Interviewer: The target is a NIPSNAP family protein from Pseudomonas: MITCHVKYVIDPYQVAAFERYSRQWIGIVTRLGGYHHGYFLPAEGANNIAYCMFSFASLADYERYRQQSAQDAECVGLVEEATELKFIVSYERSFLRPVLE

The starting minibinder is: GLKPLSYEEFKAAALKQAEEVKKTGDFEKAAKEAKEALKRLAKNTGMPEKGKMAPRPGSMGLSSYLSLLDYAENSKDPKIFNEAVQLIINENQ

Computed backbone of the complex, before any changes:
């Protein structure tokens, strides 16, 4: 099992747009074979940092997800919207080995 | 500093490490060599350290690919190492 952790730097004036984006991606990851652990938006502390985590059974499944989402109309539309509105300033993915129990 | 690598030079170097690790089992060396080649590719192509736009399936940025190679090293599985190398190659062509 592989877990992807994403740290986002977002526009603090567009948190609502980021939240809508996040809700859509939870559904997308699930239908493309992943398990989404949720998005975590600013509450206390820095007002422009958000996180998410999601997992796949294998790196091969994760690669398939990357390839499928590149051609997926919903994914392409979300990326285009985020690019146009600029509510995501930058992001960083890390790959983790989960310990579950 | 680091001598830049072309995409084809990076691909050759990374695939070599994926093959060598099948024979040697030396995942630490294979990951070190693949990461150095990736840093040299990144220098040549201007690859950002982090993603700078809304994510799309494709490029992740240098730190993310380095993290993937760390994951592959820790797996101690030559198949997983090869899969990680192939993912990076495919996303950066």
């Amino acid at each position: 099992m592989i877990t992807c952790h994403v740290k986002y730097v977002i526009d603090p004036y567009q948190v609502a747009a980021f939240e809508r984006y996040s809700r859509q991606w939870i559904g997308i990851v699930t239908r493309l074979g992943g398990y989404h652990h949720g998005y975590f938006l600013p509450a206390e502390g820095a007002n422009n940092i958000a996180y998410c985590m999601f997992s796949f059974a294998s790196l091969a499944d994760y690669e398939r997800y990357r390839q499928q989402s590149a051609q997926d109309a919903e994914c392409v539309g979300l990326v285009e919207e985020a690019t146009e509105l600029k509510f995501i300033v930058s992001y960083e993915r890390s790959f983790l080995r989960p310990v579950l129990e | 500093g680091l001598k830049p690598l072309s995409y084809e030079e990076f691909k050759a170097a990374a695939l070599k490490q994926a093959e060598e690790v099948k024979k040697t089992g030396d995942f630490e060396k294979a990951a070190k060599e693949a990461k150095e080649a990736l840093k040299r590719l990144a220098k040549n192509t201007g690859m950002p350290e982090k993603g700078k736009m809304a994510p799309r399936p494709g490029s992740m940025g240098l730190s993310s690919y380095l993290s993937l190679l760390d994951y592959a090293e820790n797996s101690k599985d030559p198949k997983i190492f090869n899969e990680a190398v192939q993912l990076i190659i495919n996303e950066n062509q």

Designer: All structures and binding effects here are computed predictions, not measurements.

Interviewer: What does Pro57Met+Ser64Glu do to the binder?

Designer: It scores about level with the start, which remains the baseline. In the binder's loop, Met57 trades target Ala70 for Tyr21 and Trp25. On helix 3, Glu64 replaces a hydrogen bond to target Arg93's backbone with a salt bridge. Loop contacts lost elsewhere may offset these additions.

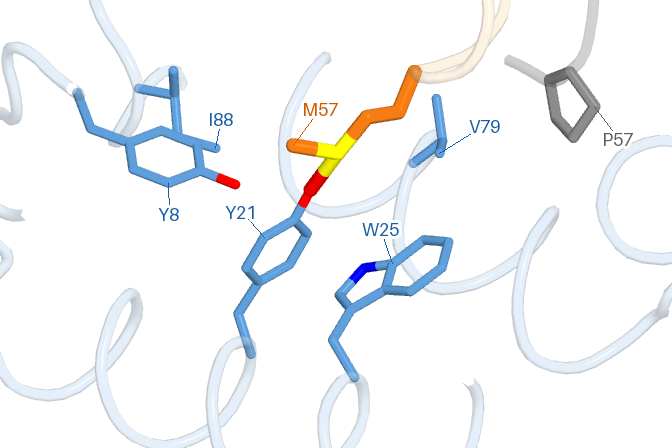
Pro57Met near target Tyr21 and Trp25, with the old binder overlaid on the new pose, the old side chain gray, the new orange and target residues blue. Dashes in these pictures mark polar contacts in a single prediction; the discussion ignores those that don't recur across predictions.

Interviewer: And Pro57Ile+Met60Tyr, both in the loop?

Designer: That is a predicted loss. Ile57 reaches beyond target Ala70 to residues including Trp25 and Val79. Tyr60 keeps methionine's packing against target Arg66 and Phe95 and adds hydrogen bonds to Tyr62 and Arg66. These richer contacts don't explain the decline.

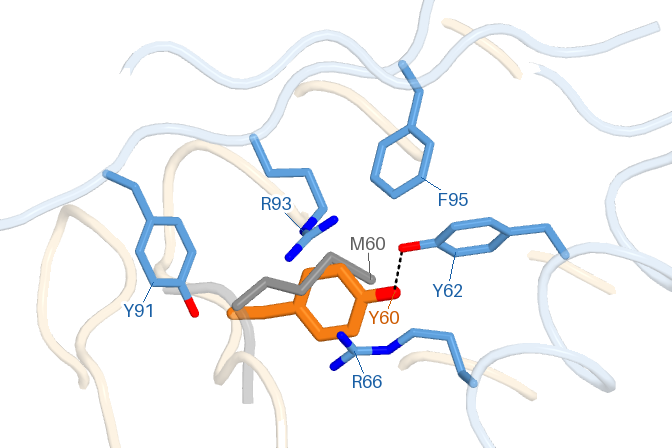
Met60Tyr among target Tyr62, Arg66, Arg93 and Phe95.

Interviewer: What about Met53Ile+Ser59Ala, in the same loop?

Designer: This variant is superior by the score and becomes the baseline. Where methionine meets target Thr83, Ile53 also covers Val79 and Ala82. Ala59 retains the backbone hydrogen bond to target Tyr91. A branched hydrophobic residue plausibly suits that helical surface, though neither edit is tested alone.

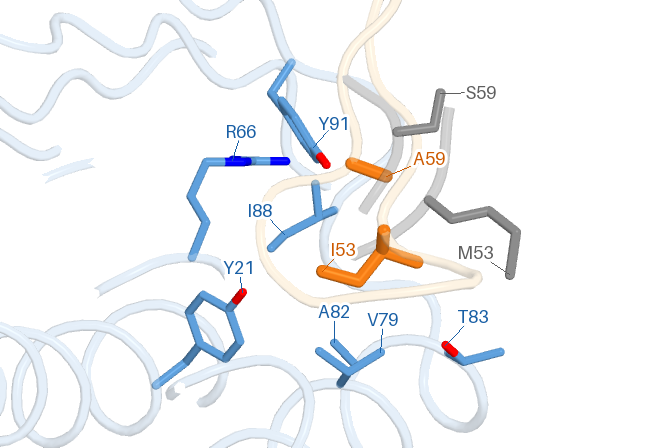
Met53Ile+Ser59Ala with target Val79, Ala82, Thr83 and Tyr91.

Interviewer: How does Ser64Gln+Gln86Met fare?

Designer: It scores below the baseline. Gln64 still rests against target Arg93, without serine's hydrogen bond, and position 86 on helix 4 only grazes target Glu63 either way. Binder Gly51 also loses its backbone pairing with target Tyr91. No single cause stands out.

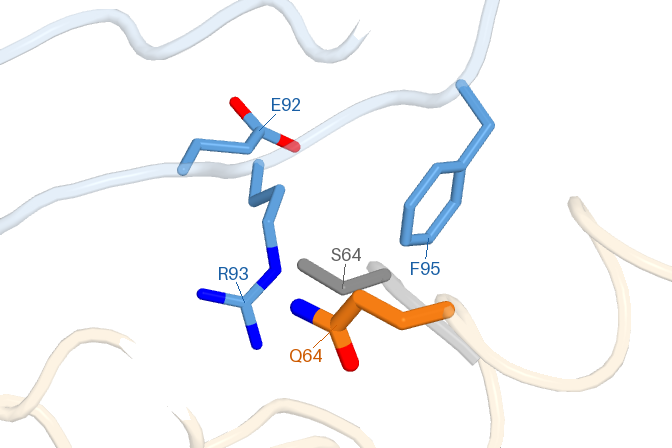
Ser64Gln beside target Glu92, Arg93 and Phe95.

Interviewer: What happens with Ile80Pro?

Designer: The predicted loss is large. Both residues hardly reach target Leu59, but proline lacks the amide hydrogen used in helical bonding and may distort helix 4. That could explain why distant packing, such as binder Ile53 against target Ala82, disappears.

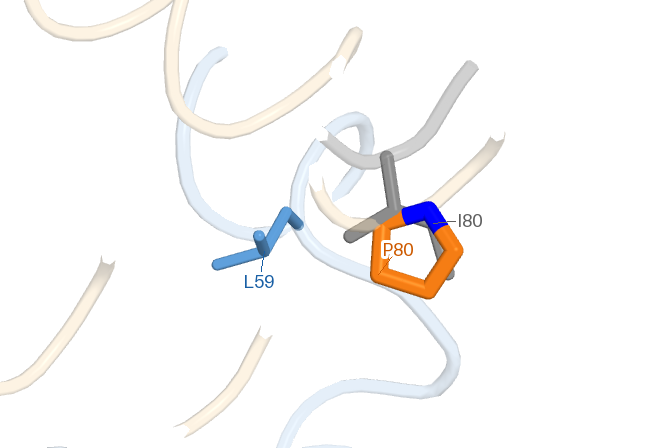
Ile80Pro near target Leu59.

Interviewer: And Ala54Asp+Leu68Trp?

Designer: It is inferior by the score. On helix 3, Trp68 adds target Tyr62 to leucine's partners, Leu59 and Phe95, while loop residue Asp54 settles against target Val79. However, binder Ile53 leaves target Ala82 and Thr83, so the added bulk or charge may displace the loop.

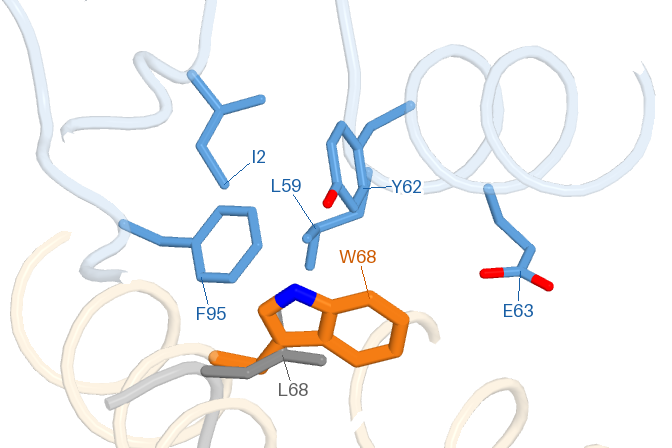
Leu68Trp among target Leu59, Tyr62 and Phe95.

Interviewer: What does Lys52Ile do in the loop?

Designer: It brings a large predicted gain and is carried forward. Lysine's backbone hydrogen bond to target Tyr91 goes, and isoleucine merely brushes target Val89 and Tyr91. The benefit may be indirect: binder Ile53 gains a backbone hydrogen bond to target Thr83, and binder Arg56 parts from target Arg66, giving up a hydrogen bond but separating like charges.

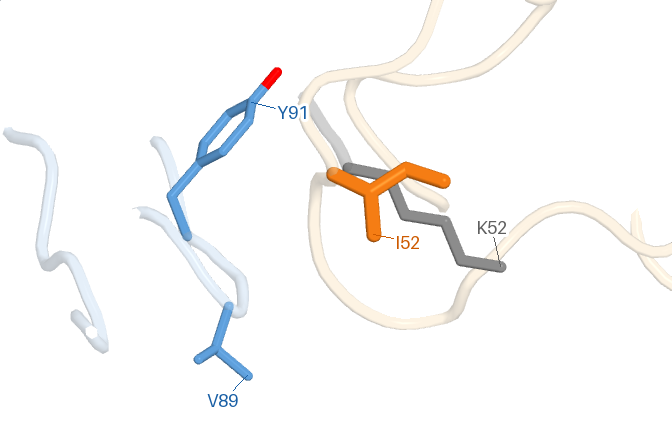
Lys52Ile beside target Val89 and Tyr91.

Interviewer: How about Ile52Phe+Leu87Trp?

Designer: That scores far below the new baseline. Phe52 stays as peripheral as isoleucine. On helix 4, Trp87 adds target Arg66 to leucine's contacts with Tyr62 and Glu63, while binder Glu83 comes off target Leu59. Crowding is possible, but either edit could be responsible.

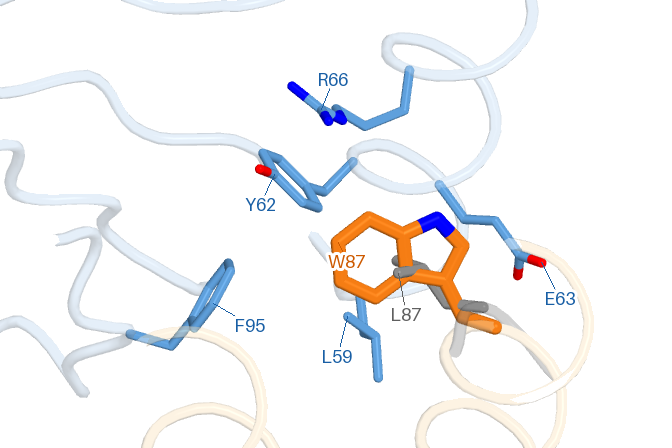
Leu87Trp with target Tyr62, Glu63 and Arg66.

Interviewer: And Pro55Gly?

Designer: The variant is far inferior by the score. Proline scarcely meets target Thr83, whereas glycine's backbone hydrogen-bonds to it and binder Ile53 loses its own bond there. Proline probably helps by holding the loop in shape, which flexible glycine cannot do.

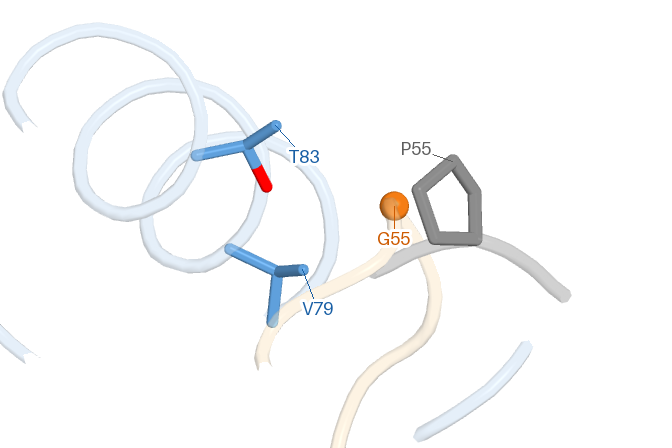
Pro55Gly near target Val79 and Thr83.

Interviewer: What comes of Lys50His+Leu87Arg?

Designer: A large predicted loss. In the loop, His50 gives up lysine's packing and salt bridge with target Glu92. Arg87 loses leucine's contact with target Tyr62 and puts a positive charge near target Arg66. Both look electrostatically unfavorable, though their shares are unknown.

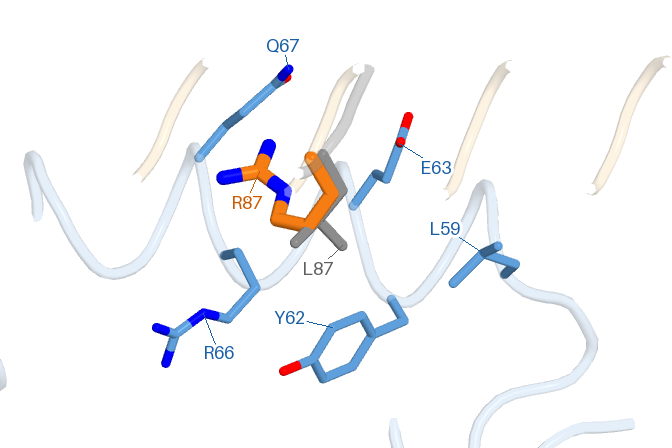
Leu87Arg beside target Tyr62, Glu63 and Arg66.

Interviewer: What about Ser64Ala?

Designer: The score is essentially unchanged, and the baseline keeps serine. Alanine still lies against target Arg93 without the hydrogen bond to its backbone, suggesting that this bond is dispensable.

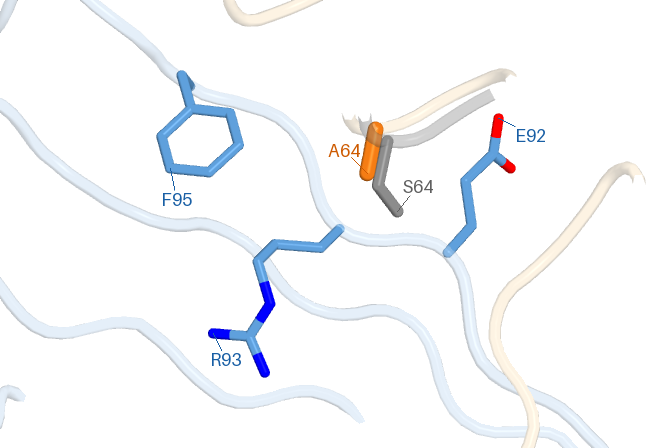
Ser64Ala with target Glu92, Arg93 and Phe95.

Interviewer: And Pro55Asn+Ser64Gln?

Designer: It scores far below the baseline. Asn55 has no stable partner, and Gln64 keeps only the packing against target Arg93. Binder Ile53 loses target Val79, Ala82 and Thr83. This fits a shaping role for Pro55, although glutamine may contribute.

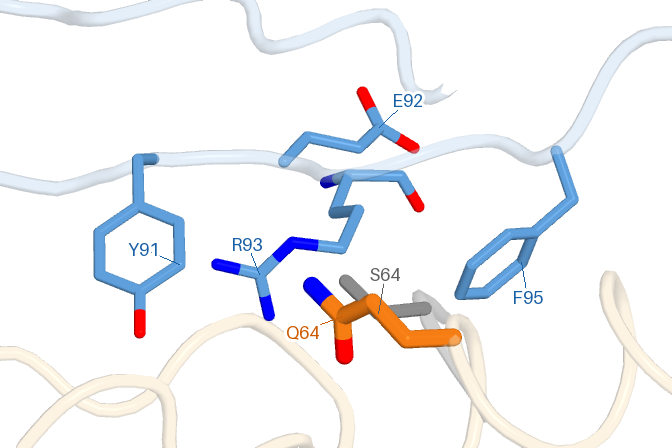
Ser64Gln near target Tyr91, Arg93 and Phe95.

Interviewer: How does Ser64Asp+Ser67Thr do on helix 3?

Designer: The pair is inferior by the score. Asp64 gains a salt bridge to target Arg93 and a hydrogen bond to Tyr91, while Thr67 leans on target Phe95. The serines' bonds to the target backbone vanish, as does binder Gly51's pairing with Tyr91, so the fit along this strand may suffer.

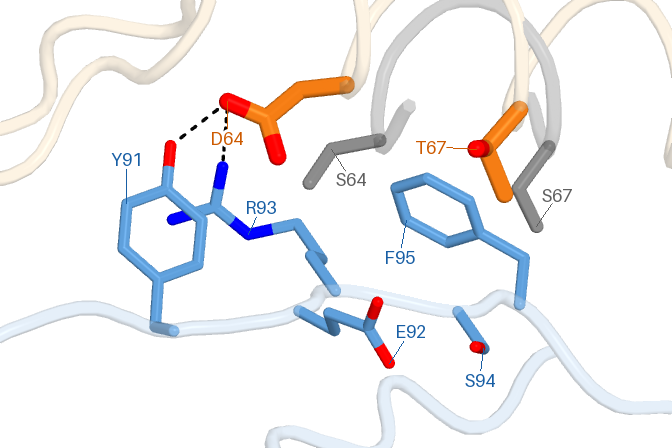
Ser64Asp+Ser67Thr along target Tyr91, Arg93 and Phe95.

Interviewer: What happens with Ala54Ser+Glu83Leu?

Designer: It scores above the baseline and replaces it. Ser54, like alanine, only skims the target. On helix 4, Leu83 keeps glutamate's contact with target Leu59 and adds Ala60. A nonpolar side chain probably suits this patch better than a charge, though the serine's part isn't isolated.

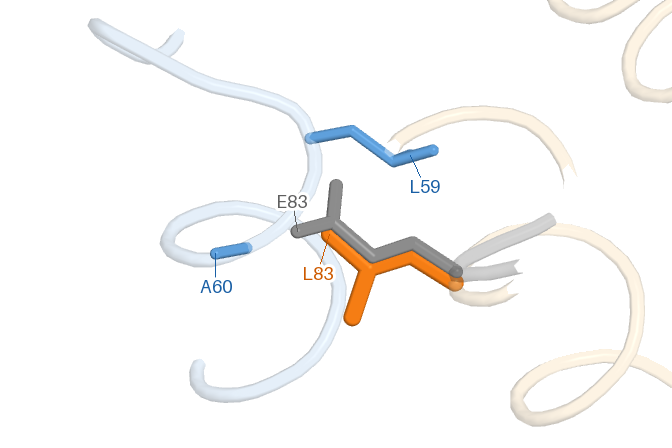
Glu83Leu beside target Leu59 and Ala60.

Interviewer: And Ile53Asp+Met60Phe?

Designer: That gives a large predicted loss. Asp53 hydrogen-bonds to target Tyr21 but abandons isoleucine's packing with Val79, Ile88 and Tyr91. Phe60 adds target Arg66 to methionine's contacts, while binder Ser64 loses target Arg93. Charge in a hydrophobic site is a likely cost, and the ring may add to it.

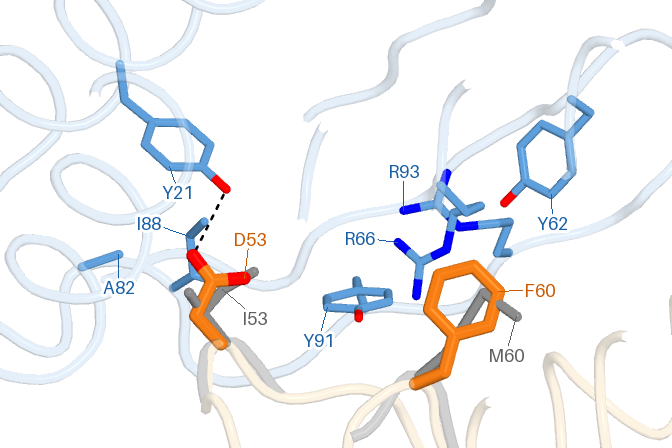
Ile53Asp+Met60Phe among target Tyr21, Arg66, Ala82 and Tyr91.

Interviewer: What about Ser63Asn+Ala84Glu?

Designer: By the score, it is far inferior. Both positions start with little contact. Asn63 on helix 3 now hydrogen-bonds to target Glu92, and Glu84 on helix 4 presses against target Leu59. Binder Leu68 and Leu83 lose target Leu59 and Ala60 respectively, perhaps because a carboxylate intrudes on that nonpolar patch.

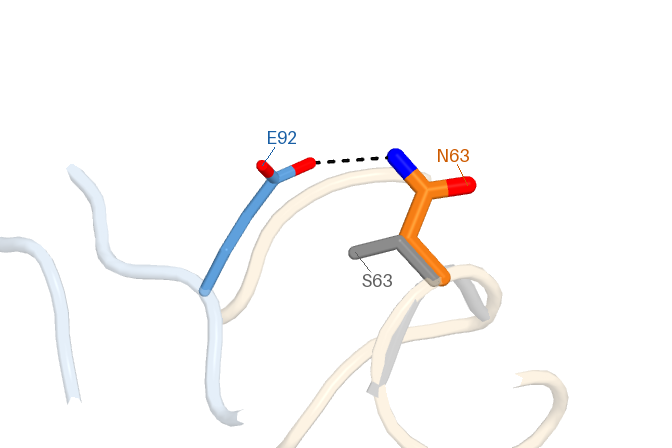
Ser63Asn next to target Glu92.

Interviewer: How does Leu68Asn+Leu87Met fare?

Designer: It scores far below the baseline. Asn68 keeps target Phe95 and hydrogen-bonds to Arg93, but loses Leu59. Met87 retains target Tyr62 and Glu63 and picks up Leu59. Binder Met60 and Tyr71 lose target Phe95 and Leu96 respectively, suggesting that the pair loosens the hydrophobic cluster.

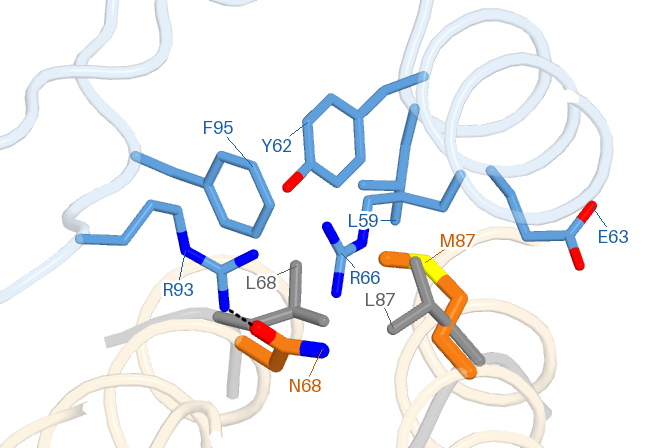
Leu68Asn+Leu87Met with target Leu59, Tyr62, Arg93 and Phe95.

Interviewer: Which design is best overall?

Designer: The one carrying Lys52Ile+Met53Ile+Ala54Ser+Ser59Ala+Glu83Leu, which scores far above the start and has a confidently predicted interface: GLKPLSYEEFKAAALKQAEEVKKTGDFEKAAKEAKEALKRLAKNTGMPEKGIISPRPGAMGLSSYLSLLDYAENSKDPKIFNLAVQLIINENQ

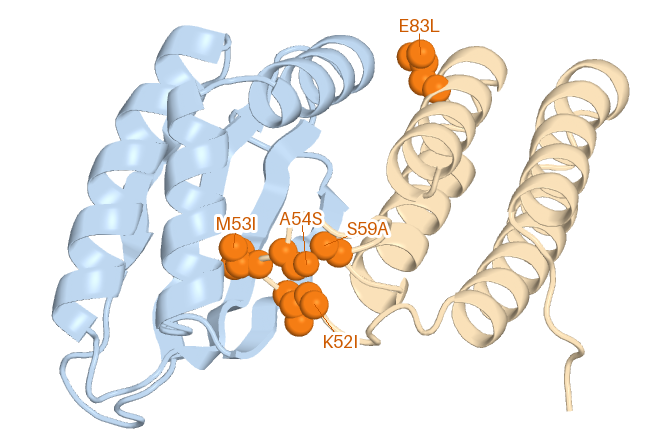
The final complex, with the target pale blue, the binder pale orange and side chains that differ from the start as orange spheres.

Interviewer: What does this target want from a binder?

Designer: The predictions favor moderately sized hydrophobic side chains. In the binder's loop, Ile53 covers target Val79, Ala82, Ile88 and Tyr91, and Met60 lies across target Tyr91, Arg93 and Phe95. On the helices, binder Leu68, Leu83 and Leu87 together cover target Leu59, Ala60, Tyr62, Glu63 and Phe95, while the binder's aromatic Tyr71 meets target Ile2, Phe95 and Leu96.

Around these, binder Gly51 and Ser67 hydrogen-bond to the target's strand backbone, and binder Lys50 and Glu91 face opposite charges at target Glu92 and Arg66. Serine or alanine suffices at binder position 64. The loop's Ile52 and Pro55 are favored despite little direct contact.

The predictions disfavor proline at binder position 80 and glycine at 55. With less certainty, since the edits come in pairs, they discourage aromatic rings at 60, 68 and 87, and polar or charged residues at 53, 68, 84 and 87. Extra contacts alone do not ensure a predicted gain.